Side-chain requirements of a minibinder against a Clostridiaceae Se/S carrier-like protein

A tyrosine near the beginning of a target helix was the most distinctive residue of the binding site, surrounded in the starting model by side chains from two binder helices and a loop. The target was a putative Se/S carrier protein-like domain-containing protein from Clostridiaceae, possibly represented here by a single domain, and its partner was an 89-residue minibinder.

Target sequence: MQYEEQYIFVFASNYHGYYIEELLKRHNIKCTLRKAPRAVGKSCNTAIYISEKDLEKAVGLIKQGKTTYQGLYKISIAADHTTEYVKINM

Starting binder sequence: GEEESEEAVRRALRVFRRELDRDPSLREMLIELARRGGEAKMERFAQGFFINADEDYVPAAARRVFRLARGGKRMSDAEFRRRLEALLQ

The predicted pose of the binder on its target:
């Protein structure tokens, strides 16, 4: 279940995350809001996890909403089974 | 809760004023949330806002700001700010 949501938007604060979570959900994009992983954000950062199939639509909606993310990452599982985060430029 | 003195409300409104000056996107987020009319969504956003600001949640202040924001699409930034200042009086 968790690895189906392979992309993470990192936002400056939890209220940015709450706003974007509501935006995506009202456009029928399944997403999960969590604290940002330490590897890609500070303790005050919020992350929204989404599936690859929704990535382009989510990026478009966020940009139309005049809200920016601090970063976008793809979750990748390394050969040693640790989690890696690859920054995506979109 | 619902027991919010005018002093607590003014303090919370000053927090909104401060954060509006710090975050260029906040006004538009408030306006869009207020336009959608979803009280639960506005409440959740406001709770996160006060957590981010490291301040106690003051629902009455949040309601006043969202009430202002409902007309915010038709306001300039300066007009929005002036009306926020009026709420502090």
């Amino acid at each position: 279940m968790q690895y189906e949501e392979q992309y993470i938007f990192v936002f400056a604060s939890n209220y940015h995350g709450y706003y974007i979570e509501e935006l995506l959900k009202r456009h029928n994009i399944k997403c999960t809001l969590r604290k940002a992983p330490r590897a890609v954000g500070k303790s005050c950062n919020t992350a929204i996890y989404i599936s690859e199939k929704d990535l382009e639509k989510a990026v478009g909606l966020i940009k139309q909403g005049k809200t920016t993310y601090q970063g976008l990452y793809k979750i990748s599982i390394a050969a040693d089974h640790t989690t890696e985060y690859v920054k995506i430029n979109m | 809760g619902e027991e919010e003195s005018e002093e607590a409300v003014r303090r919370a409104l000053r927090v909104f004023r401060r954060e509006l000056d710090r975050d260029p996107s906040l006004r538009e987020m408030l306006i869009e949330l207020a336009r959608r009319g979803g009280e639960a969504k506005m409440e959740r956003f406001a709770q996160g806002f006060f957590i981010n600001a490291d301040e106690d949640y003051v629902p009455a202040a949040a309601r006043r700001v969202f009430r202002l924001a409902r007309g915010g699409k038709r306001m300039s930034d300066a007009e929005f700010r002036r009306r926020l200042e009026a709420l502090l009086q």

All structures, and all gains or losses in binding, were computed estimates rather than measurements. Each variant was compared with the parent sequence, meaning the best design up to that point, and every mutation was in the binder.

(1) The mutation p.Leu33Arg replaced a helix 2 leucine that lay against target Tyr19. Predicted affinity was far lower, and the parent sequence was kept. The variant could not be placed reliably on the target, but a long, charged side chain probably suited this aromatic contact poorly.

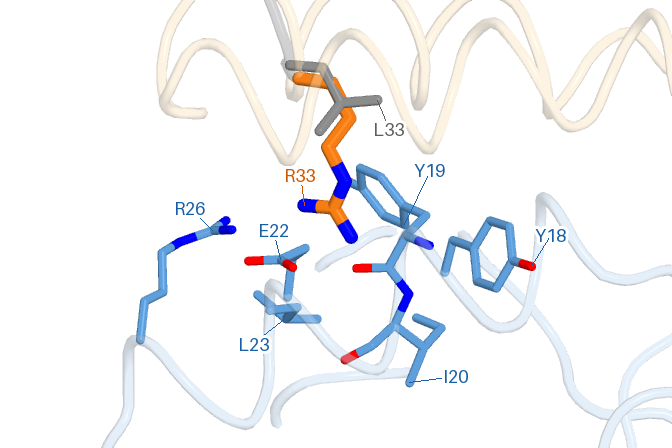
Close-up of p.Leu33Arg superimposed on the parent pose near target Tyr19, Glu22 and Arg26, with the old side chain gray, the new one orange and target residues blue. The close-ups each come from a single predicted structure, whose polar contacts are dashed; a bond that most other predictions lack is treated as absent in the text.

(2) Binder Met29, in helix 2, touched target Tyr15, His16 and Tyr19 before the mutation p.Met29Leu. This variant scored far below the parent sequence and yielded no dependable model of the complex. Leucine preserved hydrophobicity, so its shorter, branched shape may have fitted less well among the rings.

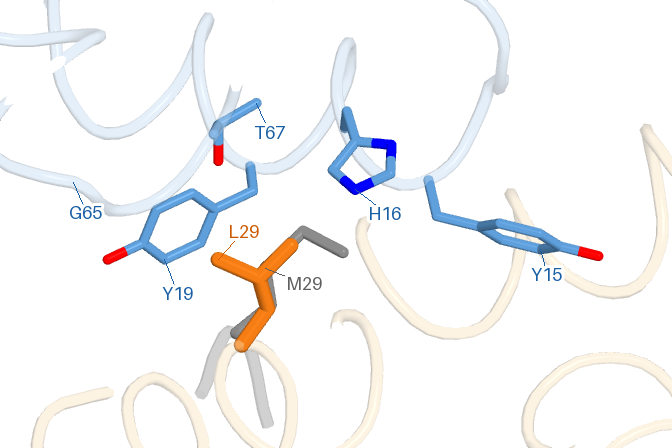
The p.Met29Leu site with target Tyr15, His16, Tyr19 and Thr67.

(3) Here p.Met29Arg was combined with p.Asn52His, altering both that methionine and a helix 3 asparagine that rested on target Ser13 and Tyr15. The pair was predicted to diminish binding greatly. The new contacts were uncertain; burying a charge at position 29 could have been costly, although neither mutation was tested alone.

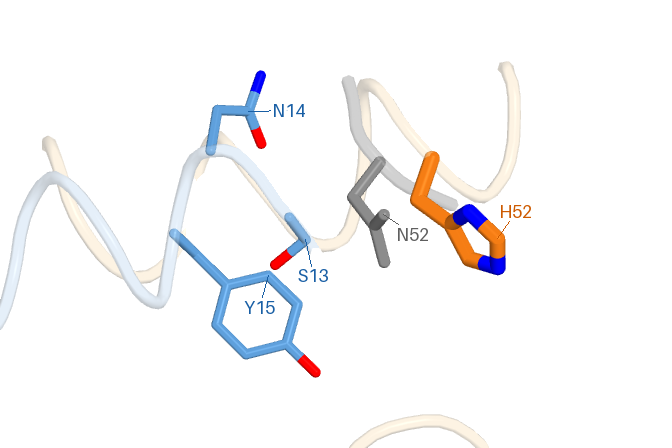
Overlay of p.Asn52His on the parent pose, beside target Ser13, Asn14 and Tyr15.

(4) The mutation p.Asp23His changed a loop aspartate hydrogen-bonded to target Tyr15 and His16, while p.Glu32Ile changed a helix 2 glutamate lying against target Tyr19. Predicted affinity was much lower, with no trustworthy bound arrangement. The loss of either carboxylate, or of both, may have been responsible.

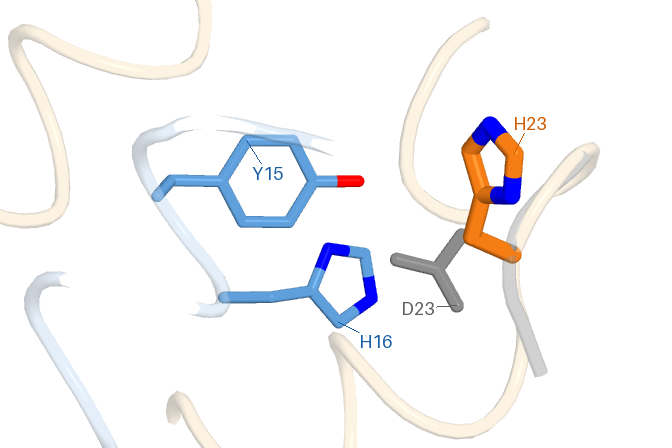
Target Tyr15 and His16 with p.Asp23His, laid onto the parent pose.

(5) In helix 3, p.Lys41Asp reversed the charge of a lysine that touched target Glu22 and formed a salt bridge with it. The variant scored far below the parent sequence, which was still the starting design. Its placement was unresolved, but repulsion between the aspartate and target Glu22 was a plausible cause.

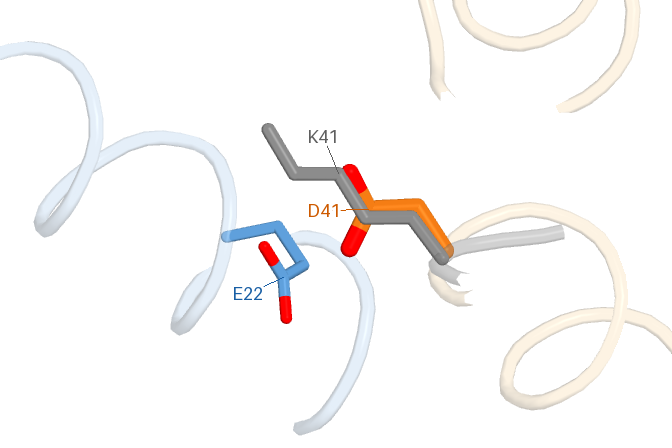
Target Glu22 beside p.Lys41Asp, superimposed on the parent pose.

(6) The mutation p.Glu32Asp shortened the acidic side chain that lay against target Tyr19. It was predicted to boost binding and was carried into the parent sequence. Binder Asp32 still touched Tyr19, but now also hydrogen-bonded to it and formed a salt bridge with target Arg26. Removing a methylene group apparently positioned the same charge better for both partners.

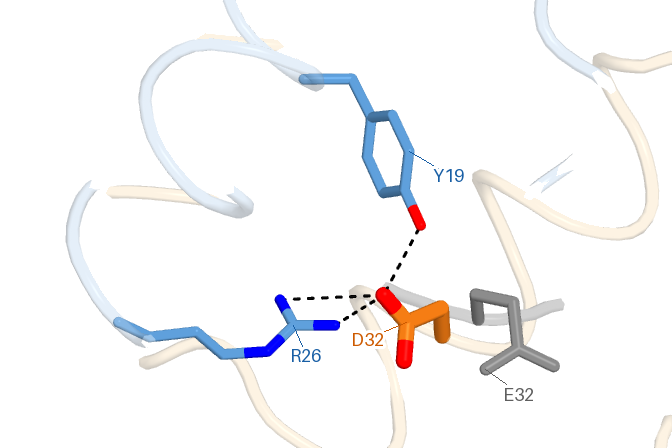
The p.Glu32Asp site with target Tyr19 and Arg26.

(7) Binder Glu19, in helix 1, only grazed target Tyr15 before the mutation p.Glu19Ile. Predicted affinity was far lower, and no reliable complex emerged. So marginal a contact did not explain the size of the loss.

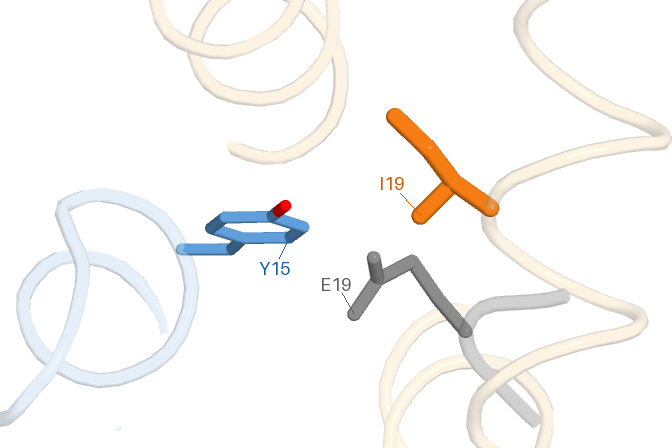
Close-up of p.Glu19Ile and target Tyr15.

(8) This variant paired p.Asp32Ala, at the aspartate that engaged target Tyr19 and Arg26, with p.Phe49Tyr, at a helix 3 ring that contacted target Tyr15. It scored far below the parent sequence, and its binding geometry remained undefined. Alanine could supply neither the hydrogen bond nor the salt bridge, although the added hydroxyl at position 49 might also have interfered.

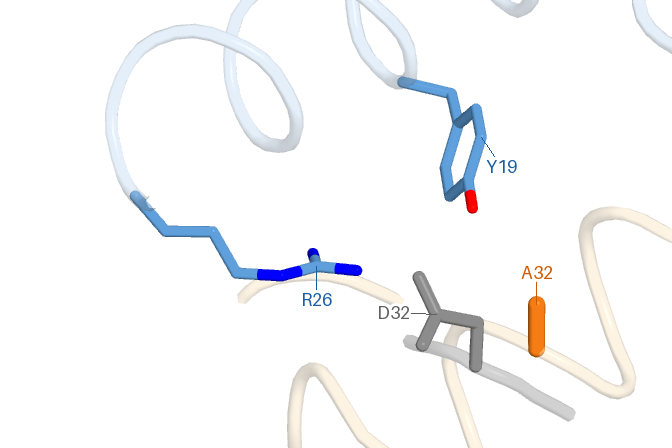
Overlay of p.Asp32Ala on the parent pose, with target Tyr19 and Arg26.

(9) The mutations p.Asp23Thr and p.Leu26Glu altered the loop partner of target Tyr15 and His16 and a helix 2 leucine that leaned on Tyr15. Together they were predicted to diminish binding sharply. No contacts could be assigned with confidence. Disrupted hydrogen bonding and a charge in place of a nonpolar contact were both possible explanations.

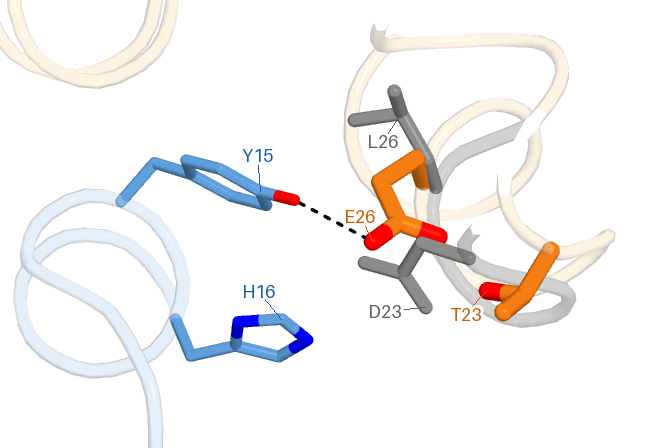
The p.Leu26Glu and p.Asp23Thr sites with target Tyr15 and His16.

(10) Binder Arg44, in helix 3, lay along target Tyr18 and formed a salt bridge with target Glu21; p.Arg44Ile exchanged it for a branched hydrocarbon. Predicted affinity was much lower, and the binder's position became uncertain. Isoleucine presumably lacked the reach and charge to serve both target residues.

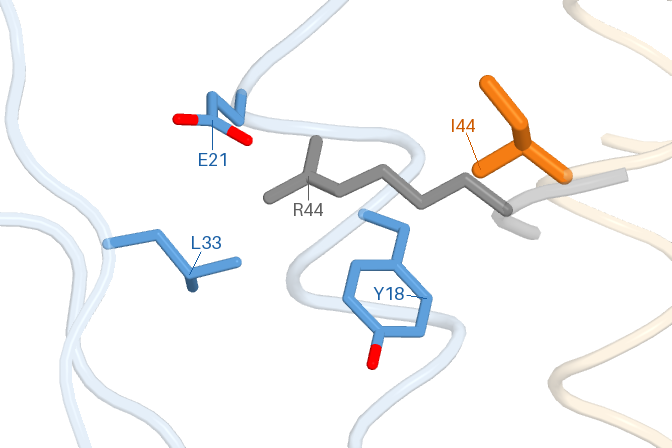
Target Tyr18, Glu21 and Leu33 around p.Arg44Ile.

(11) The mutation p.Asp23Phe put an aromatic ring where the loop had hydrogen-bonded to target Tyr15 and His16. The variant scored far below the parent sequence, without a credible bound model. This single change suggested that the neighbouring target rings needed a polar partner here more than additional hydrophobic bulk.

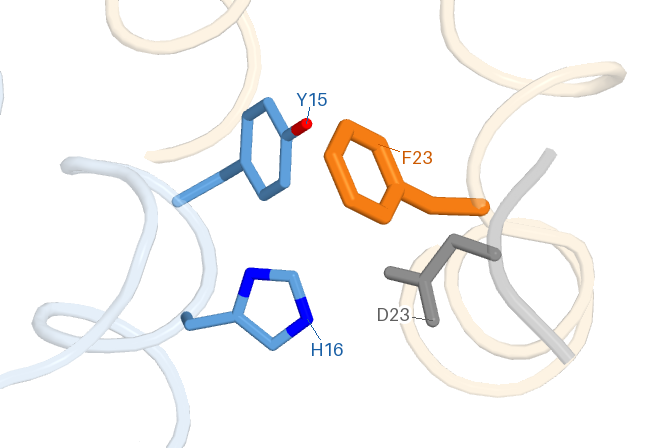
Close-up of p.Asp23Phe with target Tyr15 and His16.

(12) With p.Met29Gln, an amide of similar length replaced the methionine nestled among target Tyr15, His16 and Tyr19. The change was predicted to diminish binding severely and left the interface unresolved. Taken with the leucine result, it implied that the position required both nonpolar character and a flexible, extended shape.

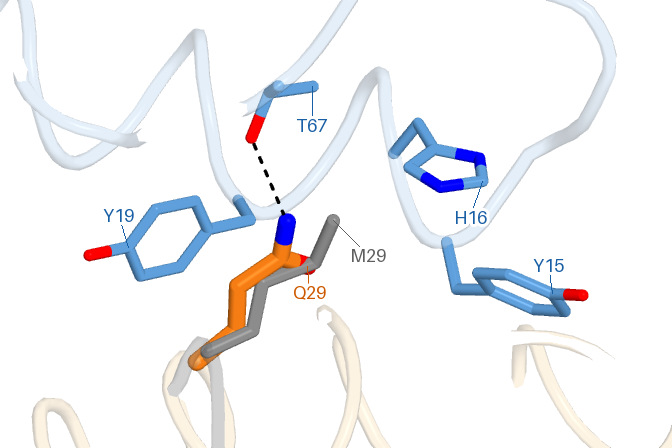
Target Tyr15, His16, Tyr19 and Thr67 around p.Met29Gln.

(13) The mutation p.Glu19Val replaced the helix 1 glutamate at the fringe of target Tyr15. Predicted affinity was far lower. The complex could not be modelled dependably, and the original contact again offered little explanation. Valine and isoleucine, both β-branched and nonpolar, may have destabilized the helix or removed a useful charge.

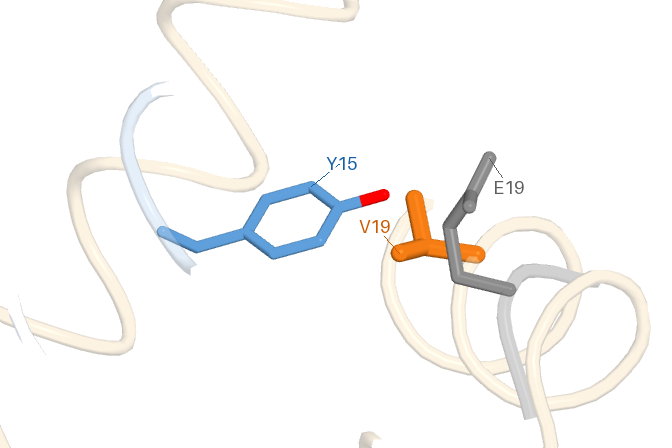
The p.Glu19Val site beside target Tyr15.

(14) In helix 3, p.Arg44Lys altered the partner of target Tyr18 and Glu21, and p.Phe45Tyr altered a ring touching target Tyr15 and Tyr19. The variant scored far below the parent sequence and had no well-defined placement. Both changes were conservative, which hinted at tight geometric demands, but loss of the guanidinium could not be separated from addition of the hydroxyl.

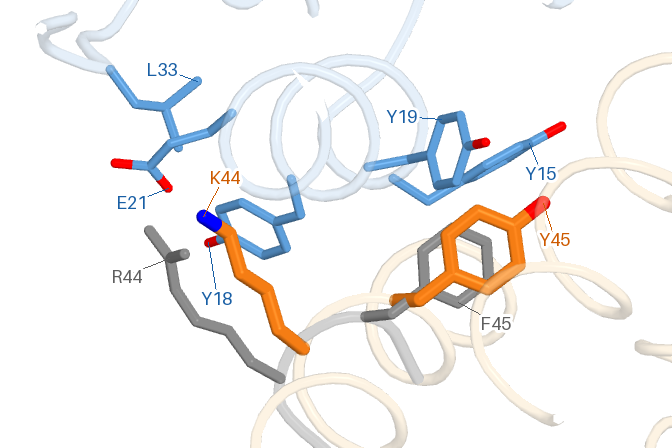
Overlay of p.Arg44Lys and p.Phe45Tyr on the parent pose, with target Tyr15, Tyr18, Tyr19 and Glu21.

(15) The mutation p.Met29Leu was tested in the parent sequence carrying Asp32, where the methionine still met target Tyr15, His16 and Tyr19. Predicted affinity was again much lower, with no reliable contacts to inspect. The apparent shape preference at position 29 thus held in both backgrounds.

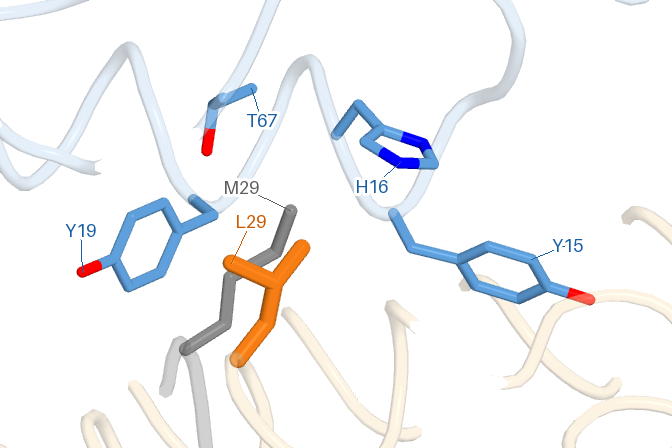
Close-up of p.Met29Leu among target Tyr15, His16, Tyr19 and Thr67.

(16) The mutation p.Asn52Asp converted the amide resting on target Ser13 and Tyr15 into a carboxylate. This variant scored above the parent sequence and replaced it. Binder Asp52 touched target Ser13, Asn14 and Tyr15, hydrogen-bonding to Ser13 and Asn14 and to the backbone of Asn14 and Tyr15. Elsewhere, binder Glu19 now packed against and hydrogen-bonded to target Tyr15, and binder Met29 reached target Thr67. The carboxylate probably suited the start of the target helix, where free backbone NH groups and the helix dipole would favor a negative charge.

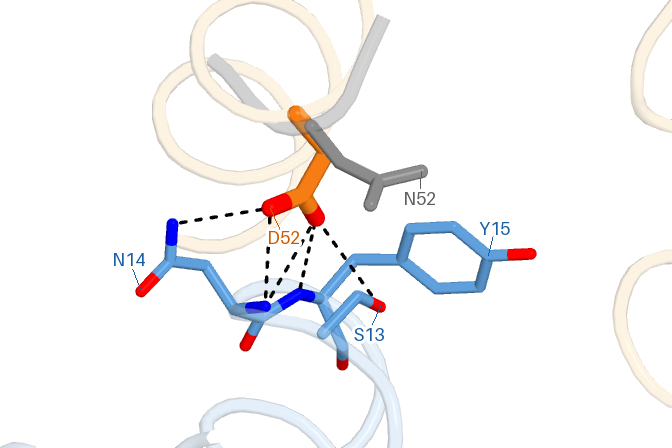
The p.Asn52Asp site with target Ser13, Asn14 and Tyr15.

(17) Here p.Asp23His, at the aspartate bonded to target Tyr15 and His16, accompanied p.Arg44Thr, at the arginine contacting target Tyr18 and Glu21. The combination was predicted to diminish binding greatly and gave no convincing complex. Single mutations at each position had already fared poorly, so either change could have contributed.

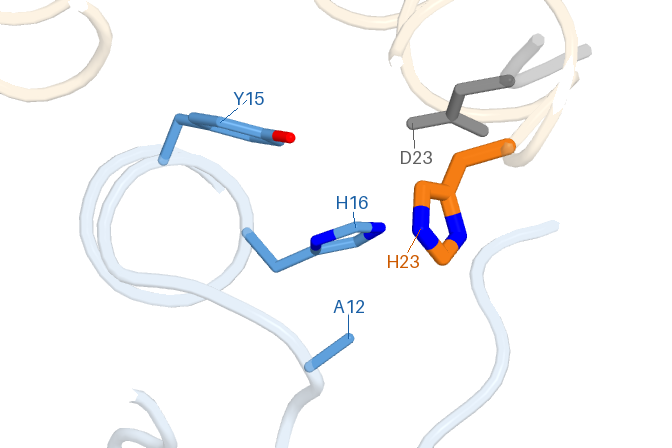
Target Ala12, Tyr15 and His16 near p.Asp23His.

(18) The mutation p.Arg36Asn replaced a helix 2 arginine lying against the like-charged target Arg26, and p.Lys41Ala trimmed a lysine that, in this parent sequence, touched target Glu22 without a salt bridge. Predicted affinity was higher, and both mutations were retained. Binder Asn36 stayed in contact with Arg26, as did Ala41 with Glu22. Relief of charge repulsion was a plausible reason, though the individual effects were not separated. The tolerance of alanine suggested that Asp41 had suffered from its negative charge more than from the absence of lysine.

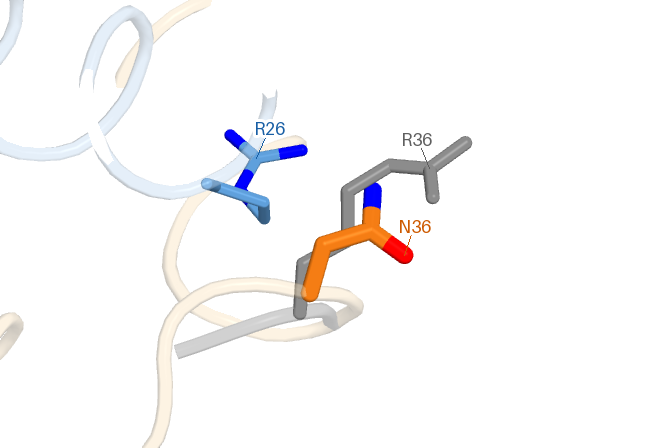
Close-up of p.Arg36Asn with target Arg26.

The best design overall carried p.Glu32Asp, p.Arg36Asn, p.Lys41Ala and p.Asn52Asp. It scored far above the starting design, and its interface was predicted with confidence.

Final binder sequence: GEEESEEAVRRALRVFRRELDRDPSLREMLIDLARNGGEAAMERFAQGFFIDADEDYVPAAARRVFRLARGGKRMSDAEFRRRLEALLQ

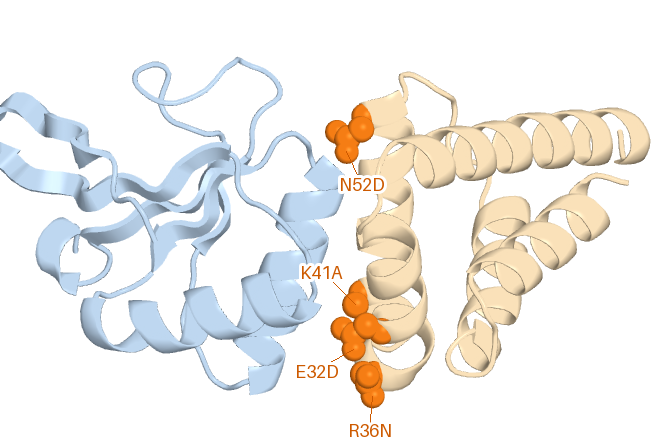
The whole final complex, with the target pale blue, the binder pale orange and side chains that differ from the start as orange spheres.

Overall, the predictions favored a nonpolar core around target Tyr15 and Tyr19, supplied by binder Leu26, Met29, Leu33, Phe45 and Phe49. Methionine was preferred at position 29 over leucine and glutamine, and leucine at position 33 over arginine. Evidence for the other core positions was weaker, since they were changed only in combination.

Around that core, the predictions favored well-placed charges on the binder: Asp23 for target Tyr15 and His16, Glu19 for Tyr15, the short Asp32 for Tyr19 and Arg26, Asp52 for the start of the target helix, and Arg44 for Tyr18 and Glu21. Smaller, neutral residues were favored as a pair at positions 36 and 41. The features to avoid, on this computed evidence, were polar or charged groups in the core, hydrophobic replacements at binder positions 19, 23 and 44, an acid facing target Glu22 and, less certainly, a positive charge beside target Arg26.